Substitutions in a minibinder against a UVR domain-containing protein

The target was a UVR domain-containing protein from a Verrucomicrobiota bacterium.

Target sequence: MRGAATGGNPILSLSLFQINDFEGVVRDTQRNLDLFTFVNEHTDREDFSWGLQQFRPYVLMMNTRAKASISLAQGKFADAIVEIERGREAIVDFLQQSNFPELVSKSAEIAFLDEWLEEVRAKRPLSKLEIMQREMETAIAKELYERAAELRDAIKLLKTQKQV

Starting binder sequence: GMTKKELIELFLERLVYYLNRAQAVAATDAEKFLEVYREAKAELREIAKKINPDNPELLVDFAYVFFRVIREMNGIPPTEEVLADE

The two are predicted to dock like this:
Amino acid sequence: MRGAATGGNPILSLSLFQINDFEGVVRDTQRNLDLFTFVNEHTDREDFSWGLQQFRPYVLMMNTRAKASISLAQGKFADAIVEIERGREAIVDFLQQSNFPELVSKSAEIAFLDEWLEEVRAKRPLSKLEIMQREMETAIAKELYERAAELRDAIKLLKTQKQV
Amino acid sequence: GMTKKELIELFLERLVYYLNRAQAVAATDAEKFLEVYREAKAELREIAKKINPDNPELLVDFAYVFFRVIREMNGIPPTEEVLADE
């Protein structure tokens, strides 16, 4: 492993995100996740398993950060949300299946992903459909019922076109 | 001599040993953490050469992830040596 800098400290990891080497982070963390799996499949020693596997949540979080950041750089907020949700679920599932399921409520990795997920959801550009739905509700609140009916019909037509 | 499976298990045993030592000092003594890291790097590389002579750095880089996690959890800034390894 002599080619690319894969990070190694908080300052270097932030620098890689700042220079958008998210693909490199995905590659390096995925390799480490694969090696976690290899270790788990090739030894019966339970003392080795937790001694190493306890770091899996951090590597999963970094893998998730990189994957979601790639999606966000492409403007794909929905894809980023899915990536964050899957990464969070992977950490929860791992801890719940471990001998230490109480760590789910204490995980800094889960807490970070939960906070970031809320940020990404709040910053997601509204779709055309969502904008029209908000405009319809605004028209109803202003008692502009003809406008609201026009928006309702346009929303229905848009939904039919996308579902076909 | 030792089989490849026995060498891998030795590598993991020694890695856990060094991670426990690193964890024990990381919150209070960044210089001691770095000493443990250097000791681990030297020993784990020698074992990794016996497992995979053509690319021992694969296993050593795997080990670096764990030391990085401990360092980051404890706010220890990296040295130039650490950055070059990672």
């Amino acid at each position: 492993m002599r080619g690319a800098a894969t990070g190694g400290n908080p300052i270097l990891s932030l620098s890689l995100f700042q220079i958008n080497d998210f693909e490199g982070v995905v590659r390096d963390t995925q390799r480490n996740l694969d090696l976690f799996t290899f270790v788990n499949e090739h030894t019966d020693r339970e003392d080795f398993s937790w001694g190493l596997q306890q770091f899996r949540p951090y590597v999963l979080m970094m893998n998730t950060r990189a994957k979601a950041s790639i999606s966000l750089a492409q403007g794909k907020f929905a894809d980023a949300i899915v990536e964050i949700e899957r990464g969070r679920e992977a950490i929860v599932d791992f801890l719940q299946q471990s001998n230490f399921p109480e760590l789910v409520s204490k995980s800094a990795e889960i807490a970070f992903l939960d906070e970031w997920l809320e940020e990404v959801r709040a910053k997601r550009p509204l779709s055309k459909l969502e904008i029209m739905q908000r405009e319809m509700e605004t028209a109803i609140a202003k008692e502009l019922y003809e406008r609201a009916a026009e928006l309702r019909d346009a929303i229905k037509l848009l939904k039919t076109q996308k579902q076909v | 001599g030792m089989t490849k499976k026995e060498l891998i298990e030795l590598f993991l045993e020694r890695l856990v040993y060094y991670l426990n030592r690193a964890q024990a000092v990381a919150a209070t003594d960044a210089e001691k953490f770095l000493e443990v890291y250097r000791e681990a790097k030297a020993e784990l590389r020698e074992i990794a050469k016996k497992i995979n002579p053509d690319n021992p750095e694969l296993l050593v880089d795997f080990a670096y992830v764990f030391f990085r996690v401990i360092r980051e959890m404890n706010g220890i800034p990296p040295t130039e040596e650490v950055l070059a390894d990672e």

All structures and binding outcomes here were predicted from modeled complexes, not measured.

The first variant combined I8V, E9L, R45K and L58M, which seemed to diminish predicted affinity. In the starting binder, I8 on helix 1 had rested against target F38, E9 had grazed target H42, T43 and F48, and L58 on helix 3 had brushed target R31. Binder R45 had no steady partner. The shorter valine may have lost its reach to F38, but the variant could not be placed reliably on the target, so its contacts were unknown. The starting binder remained the parent sequence, the best design so far and the basis for the next variant.

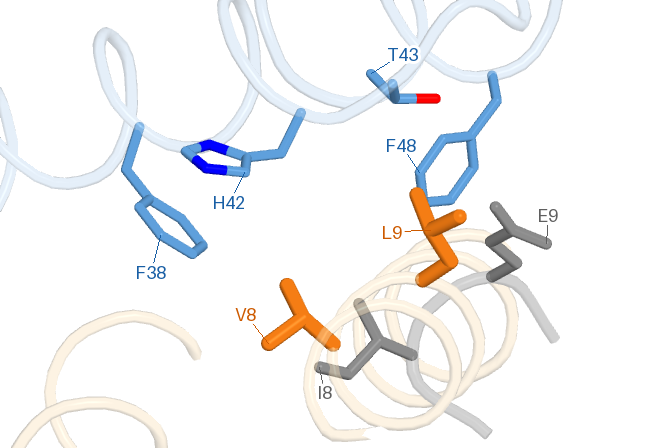
Binder substitutions E9L and I8V are shown near target F38, H42, T43 and F48, with old side chains gray, new ones orange and target residues blue. Only one of the repeated predictions is pictured each time, with dashes for its possible hydrogen bonds; the discussion ignores those that don't recur across predictions.

The binder with L58Q, F62Y, R68H and L83T was predicted to bind about as avidly as the parent sequence. On helix 3, F62 had lain against target L35 and V39, whereas Y62 met L35 and R31 in a shifted pose. Binder Q58, H68 and T83 made no lasting contact. Binder F66 lost target L52, while I8 gained target H42 and E9 formed a hydrogen bond to target T43. Gains and losses may have offset each other, and the substitutions were not kept.

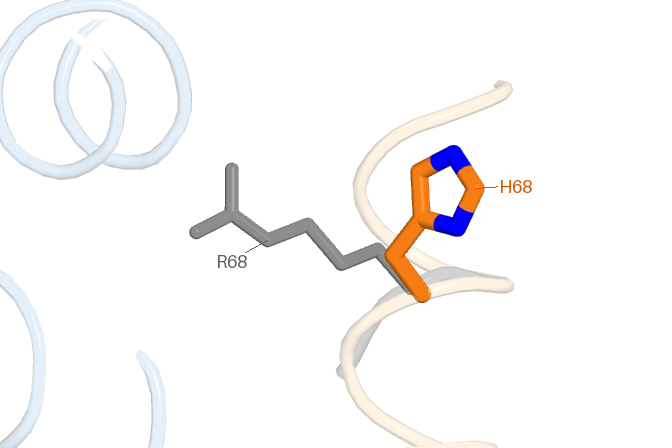
Binder R68H is shown with the old binder overlaid on the new pose and no target residue near enough to draw.

Next came E9K, E13D, L58F and V65T: predicted binding held steady, and the parent sequence stayed. The pose moved, and shortening binder E13 to aspartate reduced its contact with target F48 to a light touch. Binder K9 also only skimmed F48, and F58 found no partner. T65, similar in shape to valine, preserved the contact with target N32, whose polar amide could plausibly accept a nearby hydroxyl.

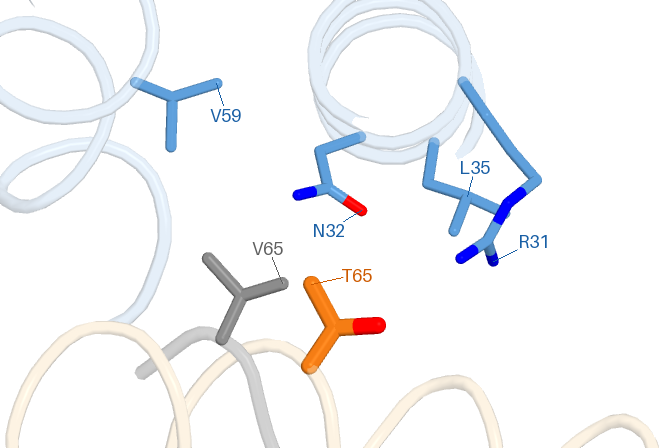
Binder V65T is shown with target R31, N32, L35 and V59.

What E57R did to predicted binding was leave it essentially as it was. The pose shifted, but neither side chain at this helix 3 position engaged the target, which probably explained why even a charge reversal mattered so little. It was not carried forward.

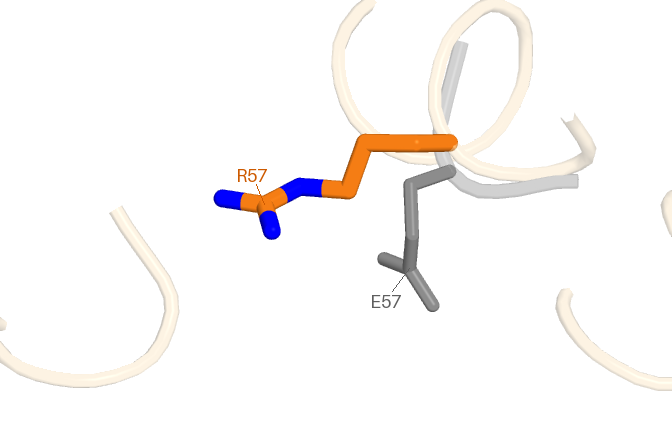
Binder E57R is shown with the old binder superimposed on the new pose and no target residue within drawing range.

R68L in the binder was expected to leave affinity intact. The arginine on helix 3 had lacked a stable partner, while leucine reached target L14 in an altered pose. Pairing two leucines is chemically reasonable, but this extra contact brought no evident benefit, and R68 stayed.

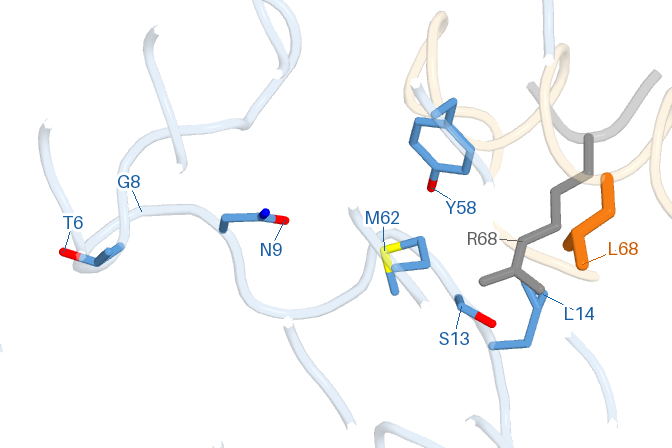
Binder R68L is shown among target residues including S13, L14, Y58 and M62.

In terms of predicted binding, the combination of E9Q, L58Q, V69Q and P78A was a step backward from the parent sequence. No dependable pose emerged. Of the replaced residues, only V69 had been well engaged, against target F55 and Y58; E9 and L58 had made glancing contacts, and loop residue P78 no steady one. A polar amide may have suited those aromatic rings poorly, although V69Q was never tested alone. The variant was discarded.

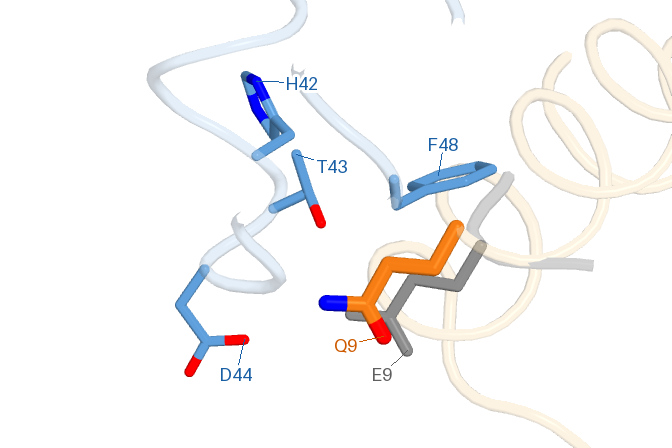
Binder E9Q is shown with target H42, T43, D44 and F48.

Together, K50Y, P56A, L58K and D61E seemed to enhance predicted affinity. Binder L58 and D61 had both only brushed target R31. Now K58 lay against target F38, and E61 formed a salt bridge with R31 while nestling against both that arginine and target L35. Glutamate's extra methylene may have supplied the necessary reach, and lysine's long hydrocarbon stem can cover an aromatic ring while its charge stays in water.

The pose also shifted, bringing binder I8 onto target H42 and letting E9 hydrogen bond to target T43. Binder positions 50 and 56 had no steady contact before or after. No single substitution could be credited, and all four entered the new parent sequence.

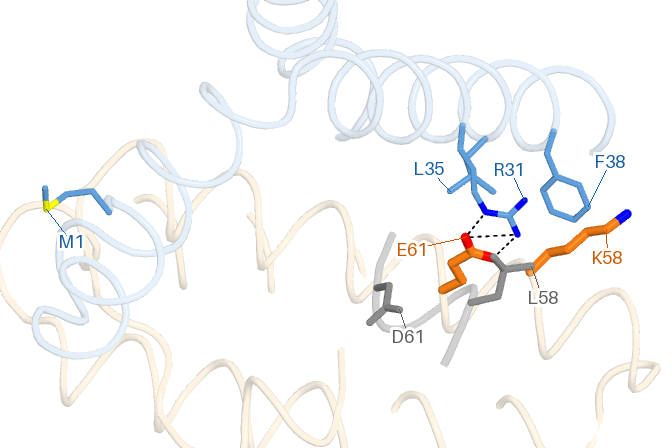
Binder D61E and L58K are shown with target M1, R31, L35 and F38.

The binder with L12F was predicted to bind less avidly than this parent sequence. L12 on helix 1 had sat against target V39 and F48, and phenylalanine kept both and added L52. Elsewhere, however, binder I8 lost target H42, N55 lost target F38, and Q23 lost a hydrogen bond to target Q54. The larger ring may have made its local gain at the expense of the wider fit, so leucine was retained.

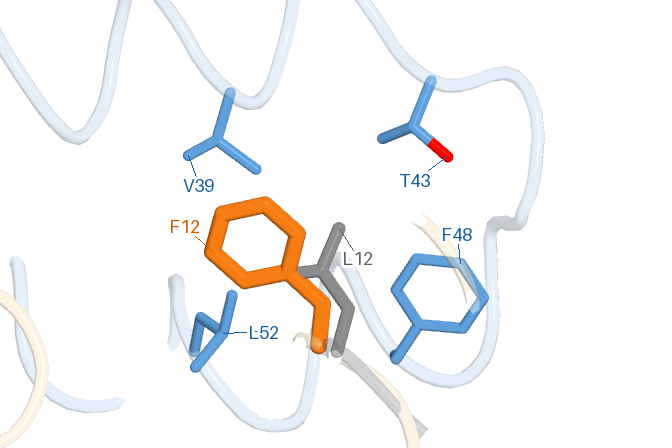
Binder L12F is shown with target V39, T43, F48 and L52.

Then came F66V: predicted binding improved greatly over the parent sequence. F66 on helix 3 had contacted target F36, L52 and F55, and valine kept F36 and F55. On helix 1, binder L12 now reached target L52 and T43, and K5 formed a salt bridge with target D44. Binder E61 lost its close packing with target R31 but held the salt bridge. A likely reading was that the smaller hydrophobic side chain left room for helix 1 to settle against the target. F66V joined the parent sequence.

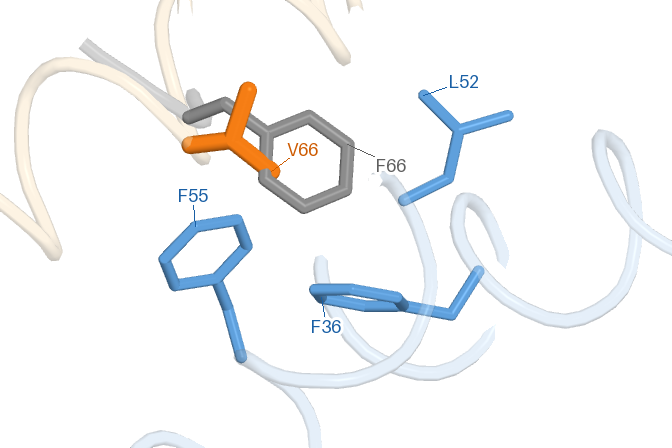
Binder F66V is shown with target F36, L52 and F55.

What F62Y did to predicted binding was weaken it sharply. F62 had occupied a hydrophobic patch formed by target L35, F36, V39 and L52. Tyrosine instead met L35 and F38, the pose moved, and the salt bridge from binder K5 to target D44 disappeared. Burying a hydroxyl without a hydrogen-bonding partner is costly, which may have driven the ring out. The same substitution had been tolerated in an earlier combination that still contained F66, so its cost probably depended on how snugly the parent sequence had seated F62. Phenylalanine stayed.

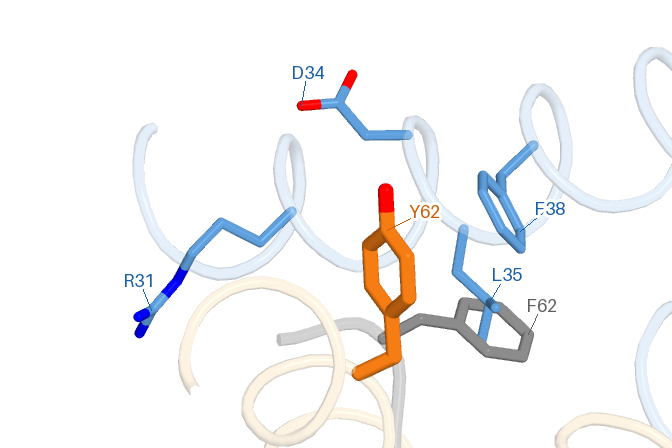
Binder F62Y is shown with target R31, D34, L35 and F38, with the old binder overlaid on the new pose.

M73A was expected to leave affinity for the target about the same. The methionine on helix 3 had leaned on target Y58, and alanine gave up that contact. It appeared dispensable, perhaps because binder V69 and E72 also engaged Y58. The parent sequence was unchanged.

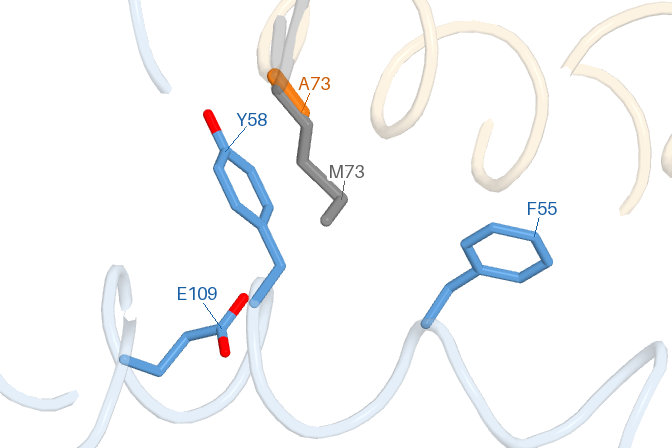
Binder M73A is shown with target F55, Y58 and E109.

For predicted binding, L83A was neither a gain nor a loss. Neither residue at this helix 4 position made a persistent contact with the target, consistent with the lack of effect, and the substitution was not adopted.

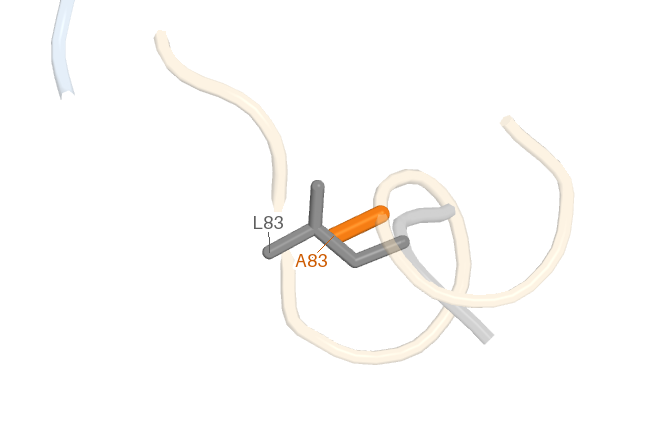
Binder L83A is shown with no target residue close enough to include.

Y64L, V65W, V66Y and R68Y, all on helix 3, seemed to diminish predicted affinity severely. Binder positions 64 and 68 remained unengaged. W65 kept target N32 and added F36 and V59, while Y66 kept target F55, exchanged F36 for L52, and hydrogen bonded to the backbone of G51. But the pose shifted: although binder M73 gained target F55, V16 lost target G51, Q23 lost target F55, and V69 lost target Y58. The bulky rings may have pried the surfaces apart, in keeping with the benefit of shrinking position 66, though their effects were not separated. None was kept.

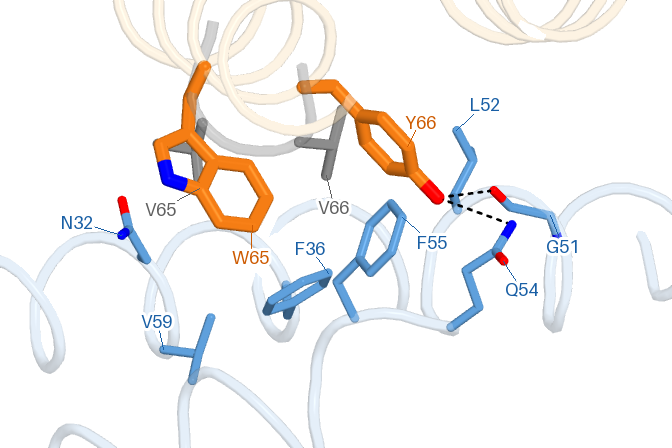
Binder V65W and V66Y are shown with target N32, F36, G51, L52, Q54, F55 and V59.

The binder with L34K, Y50K, K58L and R68K was predicted to bind far less avidly than the parent sequence, and its position on the target was uncertain. Among the replaced residues, only K58 had made steady contacts, with target L35 and F38. Its removal was a possible cause, but the starting binder had formed an interface with both L58 and K50, so the contacts did not fully explain the loss. The variant was set aside.

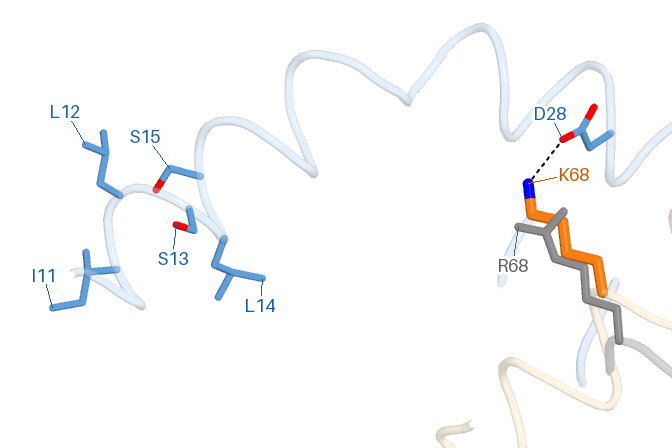
Binder R68K is shown with target I11, L12, S13, L14, S15 and D28.

With E13K, E61D, F62Y and Y64V, predicted binding deteriorated markedly versus the parent sequence. Binder K13 still touched target F48, V64 grazed target R31, and D61 kept the R31 salt bridge but lost target L35. Y62 left target F36, V39 and L52 and lay against D34, L35 and F38. In the shifted pose, binder I8 and L12 gained target F38 and L19 gained target L52, but K5, E9 and L12 lost target D44, R45 and T43, respectively. Since F62Y alone had caused a similar displacement and a large predicted loss, it was the likeliest contributor. These substitutions were dropped.

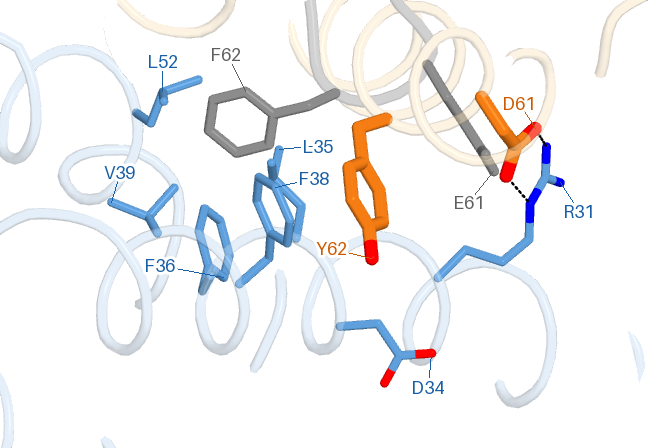
Binder F62Y and E61D are shown with target R31, D34, L35, F36, F38, V39 and L52.

The best design overall carried K50Y, P56A, L58K, D61E and F66V. It was predicted to bind far better than the starting binder, and its interface was modeled with confidence.

Final binder sequence: GMTKKELIELFLERLVYYLNRAQAVAATDAEKFLEVYREAKAELREIAKYINPDNAEKLVEFAYVVFRVIREMNGIPPTEEVLADE

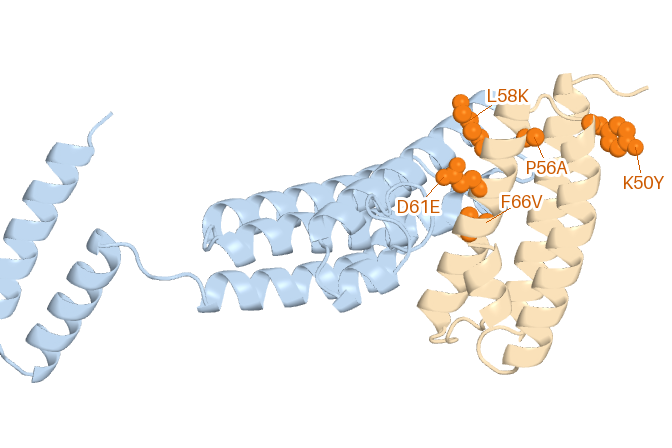
The whole final complex is shown with the target pale blue, the binder pale orange and the side chains that differ from the start as orange spheres.

Against this target, the predictions favored hydrophobic side chains of the proper size on binder helices 1 and 3. The clearest preferences were phenylalanine at 62 against target L35, F36, V39 and L52, a compact valine at 66 against target F36 and F55, and leucine at 12 against target V39, F48 and L52. Binder L15, V16, V69 and I70 extended this nonpolar surface.

Around that core, the favored design paired binder K5 with target D44, E9 with target T43, E61 with target R31, and K58 with target L35 and F38, although none of these was tested in isolation. Binder positions 57, 68, 73 and 83 tolerated the single substitutions tried. The predictions argued against aromatic bulk at 12 or 66, a hydroxyl on a well-seated ring at 62 and, less certainly, a large ring at 65 or a polar residue at 69. Above all, they favored side chains that let both helices sit against the target together over those that added local contacts at the other helix's expense.